Client: One phenylalanine of this phage protein sits amid a helical patch rich in arginine and lysine. How should a nanobody meet it?

The target sequence is: MHQINMPMPDHYFPDDAKWIQEQLTKLSPSMRQKALVKYSEVYQTEWEREQVPYRKDNKARHEANVRLREFIKRYQRAMQGYTAKPLSI

The starting nanobody is: QVQLVESGGGSVQAGGSLRLSCAASGRTSRIDLMAWFRQAPGKERENVAVILTDDGSTYYAESVKGRFTISRDNAKNTVYLQMNSLKPEDTAVYYCAAWVLGLAFLPHPEEDQYWGQGTQVTVSS

This is the structural model for those sequences.
């Protein structure tokens, strides 16, 4: 059985996989693709910018996760309660 | 960064049709979704229709489903609201809105939404 519910970013910290999937389920399919690309860009950029090797992953995952959470918040505000299924959101 | 100008409002008898337009200018390539909202006198502003710019997916309020159609002309950065079978309860100021959701991925995001000035739609019985 296929365990992946949806595509993952090209760059992410593996321990965050479940949390990232949970966030992505809150988005429409087209917005998921946009979030995947942007998440990955932030992760890689912040990973490369951190000069201390053992800090790279924590810096990258922190920055990418914070921005994904903000993206979800703004998406939900833009949709203003219009979800695909109001019964069991 | 983005400016929105609505047009096409006016007066029409019940059962009639109107087509609203919203022209976007500025940094329009960053727009992730566009929407129409409306506000009737004494009521809160409500979402009427949304279109996603990536795949053209559309969403509608139940009160307008089957009567209104949102569409987008990507070449002109213009969004339309075709309003058919108009009813007196559709009377409102209609607003165009756009969201630049990708700004959430910047270090210090500030503006994420833009609004037009509104266009009046009046439906008489």
């Amino acid at each position: 059985m296929h365990q992946i519910n949806m595509p993952m970013p090209d760059h992410y910290f593996p321990d965050d996989a479940k949390w990232i999937q949970e966030q992505l389920t809150k988005l429409s399919p087209s917005m998921r693709q946009k979030a995947l690309v942007k998440y990955s860009e932030v992760y890689q950029t912040e990973w490369e910018r951190e000069q201390v090797p053992y800090r790279k992953d924590n810096k990258a995952r922190h920055e990418a996760n914070v921005r994904l959470r903000e993206f979800i918040k703004r998406y939900q505000r833009a949709m203003q309660g219009y979800t695909a299924k109001p019964l069991s959101i | 960064q983005v400016q929105l100008v609505e047009s096409g409002g006016g007066s029409v008898q019940a059962g009639g049709s109107l087509r609203l337009s919203c022209a976007a200018s500025g940094r329009t390539s960053r727009i992730d979704l566009m929407a129409w909202f409306r506000q009737a006198p004494g009521k809160e502003r409500e979402n009427v229709a949304v279109i996603l710019t990536d795949d053209g997916s559309t969403y509608y309020a139940e009160s307008v489903k089957g009567r209104f159609t949102i569409s987008r002309d990507n070449a002109k950065n213009t969004v339309y609201l075709q309003m058919n079978s108009l009813k007196p309860e559709d009377t409102a100021v209609y607003y165009c809105a756009a969201w630049v959701l990708g700004l959430a991925f910047l270090p210090h995001p500030e503006e994420d939404q833009y609004w037009g000035q509104g266009t009046q739609v009046t439906v008489s019985s």

Consultant: That is the target's F71, contacted by L101, A104 and F105 in the binder's CDR3 loop. Numbering is sequential along each chain, with no antibody scheme. All structures and binding effects here are inferred by computation, not observed. Each mutant is built on and compared with the incumbent, the best design so far.

Client: What about F105L? The binder's F105 lies against target A35, K38, Y39, V42, R67, L68 and F71, with a backbone hydrogen bond to R67.

Consultant: It is predicted to diminish binding. Leucine only grazes R67, and the binder shifts, gaining some contacts and losing others. The smaller side chain probably cannot fill the ring's pocket.

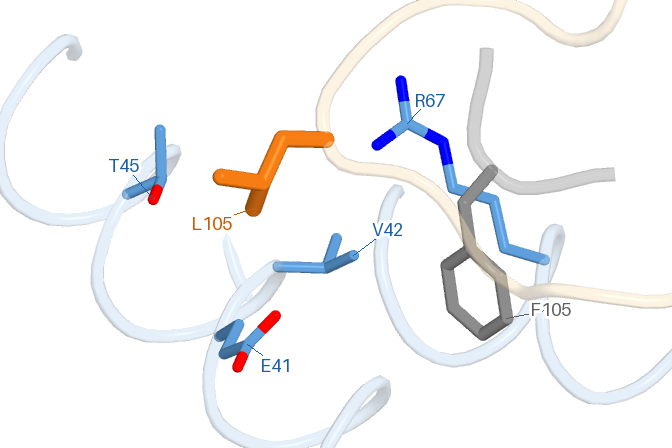
F105L near target V42 and R67, with the old binder overlaid on the new pose; old side chains are gray, new ones orange and target residues blue. Dashes in these pictures mark polar contacts in a single prediction; only those that persist from model to model count as bonds in the text.

Client: And D55T with L101Q? D55 touches target S30, while L101 rests on F71, R74 and Y75.

Consultant: Predicted binding diminishes sharply, and no reliable pose emerges. A polar amide may sit poorly between two aromatic rings, though either mutation could be responsible.

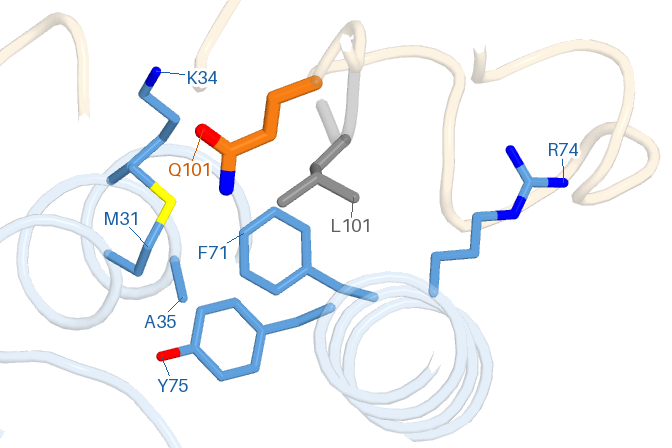
L101Q overlaid on the earlier pose, near target F71, R74 and Y75.

Client: Y59 leans on target M79, and D112 forms a salt bridge with R74. What do Y59W and D112V do?

Consultant: Together they are predicted to diminish binding. The placement is too uncertain to read contacts, but valine cannot keep the charge pair, a plausible cost.

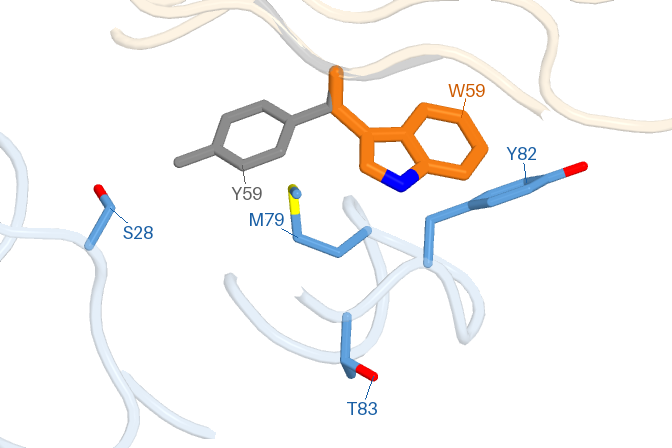
Y59W overlaid on the earlier pose, near target M79 and Y82.

Client: Suppose L101A joins F105L, changing two residues that touch target F71.

Consultant: Expect greatly diminished binding, with no dependable pose. The drop exceeds that of F105L alone, suggesting that leucine's bulk at 101 matters too.

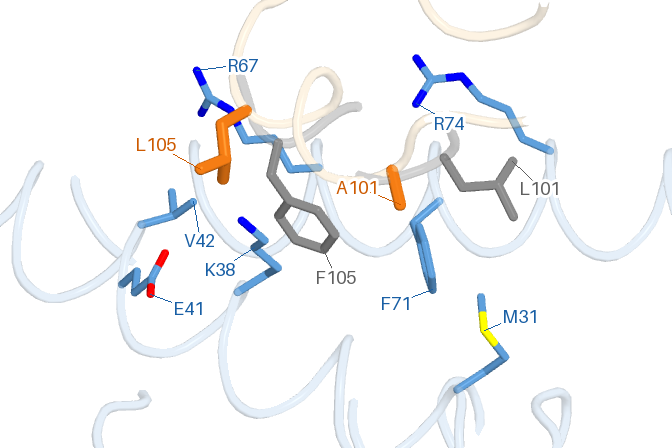
F105L and L101A near target K38, R67, F71 and R74.

Client: How about G102R and L106W? G102 only brushes target F71, and L106 brushes R67.

Consultant: The pair is predicted to diminish binding severely. The model cannot place the binder with confidence. Added bulk might distort the loop, or arginine might be repelled by this basic patch.

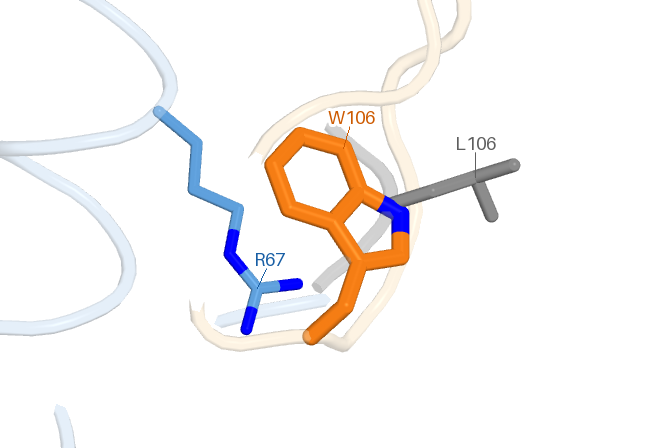
L106W overlaid on the earlier pose, near target R67.

Client: What of P107G, where proline rests against target R67?

Consultant: That is predicted to boost binding, so it becomes the incumbent. Glycine hardly reaches R67, and the contacts do not explain the gain. A freer backbone may let the loop settle better.

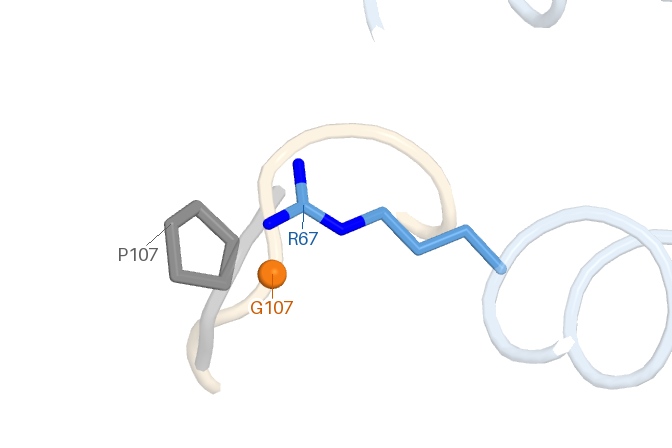
P107G beside target R67.

Client: D54 now touches target S30 and pairs with K34, and L101 still meets F71, R74 and Y75. What about D54S with L101V?

Consultant: Binding is diminished in the prediction. Serine hydrogen-bonds to S30 but gives up the salt bridge, while valine loses Y75. Either loss could contribute.

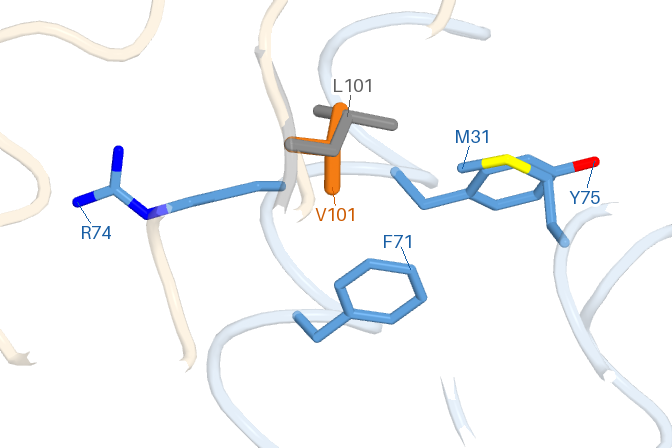
L101V, in the mutant with D54S, near target F71, R74 and Y75.

Client: And L101V alone, replacing that same leucine?

Consultant: It is predicted to diminish binding markedly. Valine now touches target M31, F71 and Y75 but misses R74, so it seems too short to span all of leucine's partners. The double mutant fares less badly, hinting that D54S softens the loss.

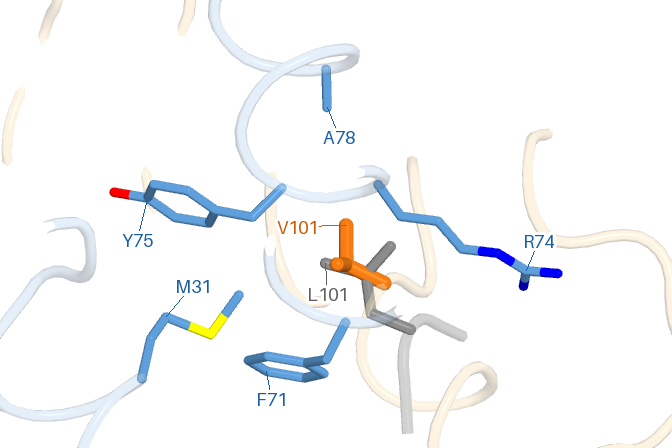
L101V alone, near target M31, F71, R74 and Y75.

Client: L52 sits against target M79, and W99 against A78. What happens with L52E and W99F?

Consultant: The prediction is a boost in binding, and both are carried forward. Glutamate hydrogen-bonds to target S28 and S30, phenylalanine keeps A78, and the binder's framework N47 gains a hydrogen bond to the A78 backbone. Serine hydroxyls suit a carboxylate, though the credit cannot be divided.

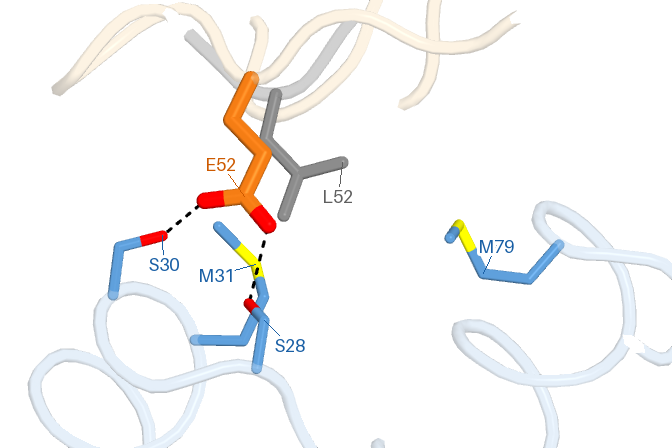
L52E near target S28, S30 and M79.

Client: What about P109F, at a position with no lasting target contact?

Consultant: Predicted binding is essentially unchanged, so the incumbent stays. The ring finds no steady partner either, which probably explains the indifference.

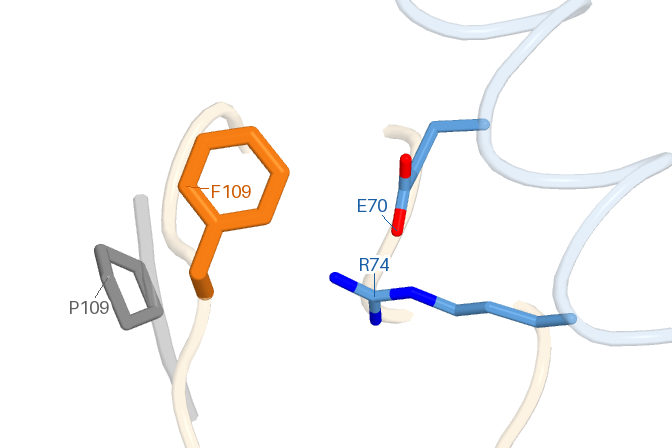
P109F with target E70 and R74.

Client: Take L101F with L106K. L101 contacts target F71, R74 and Y75, and L106 skims R67.

Consultant: These are predicted to diminish binding substantially. Phenylalanine adds M31 and A78 to those partners, and lysine still skims R67. More contact need not mean a better fit: the ring may crowd the site, or lysine may be repelled by the arginine.

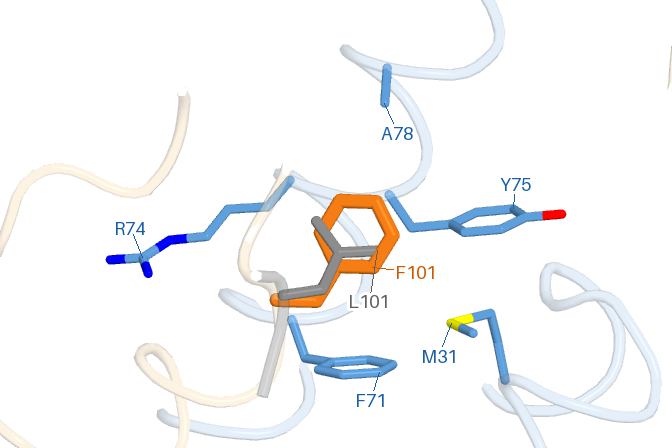
L101F near target M31, F71, Y75 and A78.

Client: And L103S with F105W? L103 scarcely reaches target R74, and F105 occupies the pocket between K38, Y39, L68 and F71.

Consultant: This mutant is predicted to boost binding and takes over as incumbent. Serine hydrogen-bonds to R74. Tryptophan keeps the backbone bond to R67 and every pocket contact except V42, while binder D32 loses its packing against K34. The new hydrogen bond, the broader ring or both may help.

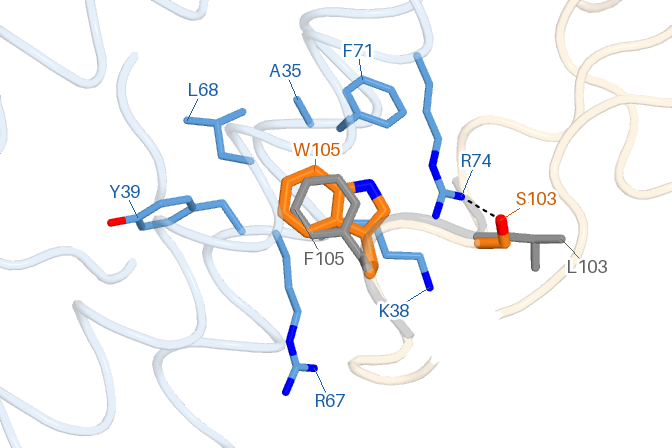
F105W and L103S near target Y39, R67, F71 and R74.

Client: What of S103I and A104Q? S103 has that bond to target R74, and A104 nestles against E70, F71 and R74.

Consultant: Diminished binding is predicted. Glutamine keeps alanine's partners, but isoleucine makes no stable contact, and binder D112 packs less against R74. Losing the hydroxyl is a likely cost, though glutamine may also crowd the arginine.

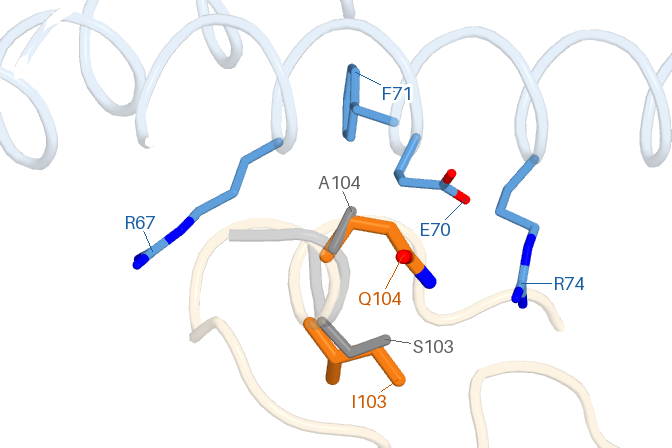
A104Q and S103I near target E70, F71 and R74.

Client: Then A104E with G107W? A104 has those three partners, and G107 lightly touches target R67.

Consultant: They are predicted to diminish binding heavily. Glutamate retains only a glancing contact with R74, and tryptophan finds no consistent partner. Repulsion from target E70 or lost loop flexibility could be the cause.

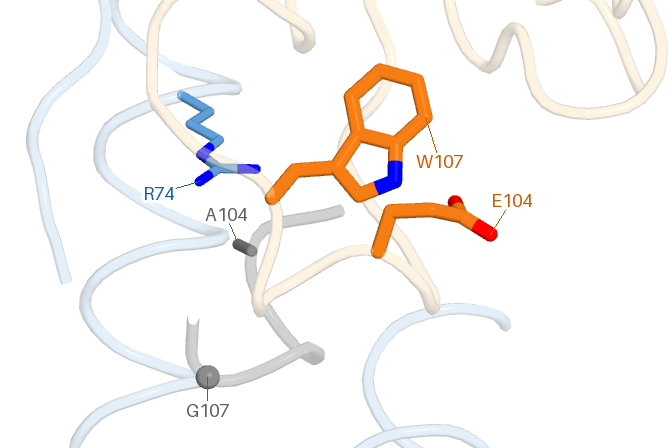
A104E and G107W near target R74, with the old binder overlaid on the new pose.

Client: D32 touches target M31 and forms a salt bridge with K34, while Q113 grazes R77. How do D32V and Q113Y fare?

Consultant: Computed binding is much diminished. Valine lies against M31 and K34 but cannot pair with the lysine's charge, and tyrosine still only grazes R77. The missing salt bridge is the likelier explanation, though it is not isolated.

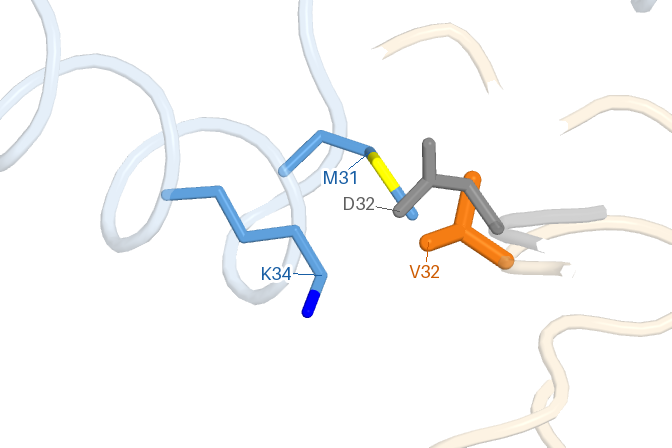
D32V near target M31 and K34.

Client: What about W105D and D112Y? W105 fills the pocket beside target F71, and D112 pairs with R74.

Consultant: The combination is predicted to diminish binding drastically. Aspartate makes no lasting contact, and tyrosine instead meets target A78, hydrogen-bonding to its backbone. The binder shifts, with S103 losing R74 and A104 losing E70 and F71. Emptying the pocket while breaking a salt bridge probably unseats the loop.

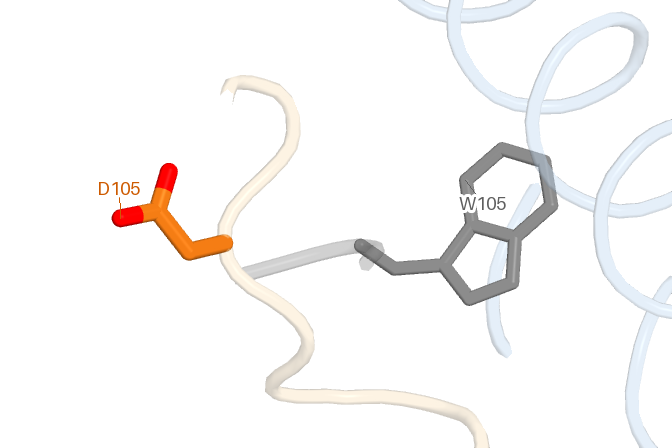
W105D, with the old binder overlaid on the new pose and no target residue near enough to draw.

Client: Which design comes out best overall?

Consultant: The one carrying L52E, W99F, L103S, F105W and P107G. It is predicted to bind far better than the start, with a confidently modelled interface.

Its sequence is: QVQLVESGGGSVQAGGSLRLSCAASGRTSRIDLMAWFRQAPGKERENVAVIETDDGSTYYAESVKGRFTISRDNAKNTVYLQMNSLKPEDTAVYYCAAFVLGSAWLGHPEEDQYWGQGTQVTVSS

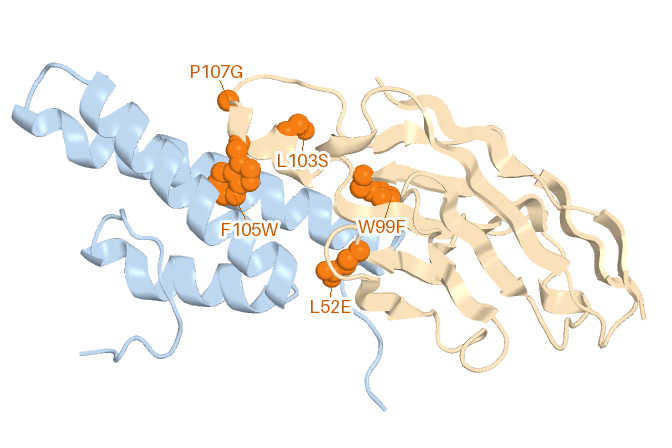
The final complex, with the target pale blue, the binder pale orange and side chains that differ from the start as orange spheres.

Client: So what does this target want from a binder?

Consultant: The predictions favor a hydrophobic center around target F71: a large aromatic at binder position 105, leucine at 101 and a small alanine at 104. Glycine is preferred to proline at 107.

Around that center, the favored design offers acids and hydrogen-bonding groups. Binder D32 and D54 pair with target K34, D112 and S103 hold R74, and E52 reaches S28 and S30. Binder F99, V50 and Y59 cover target A78 and M79, with framework residues extending to G81 and Y82.

The predictions discourage shrinking the side chains at 101 or 105. Less certainly, since those mutations come in pairs, they also discourage polar or aromatic replacements at 101, removing the acids at 32 or 112, and adding bulk or positive charge at 102, 104, 106 or 107.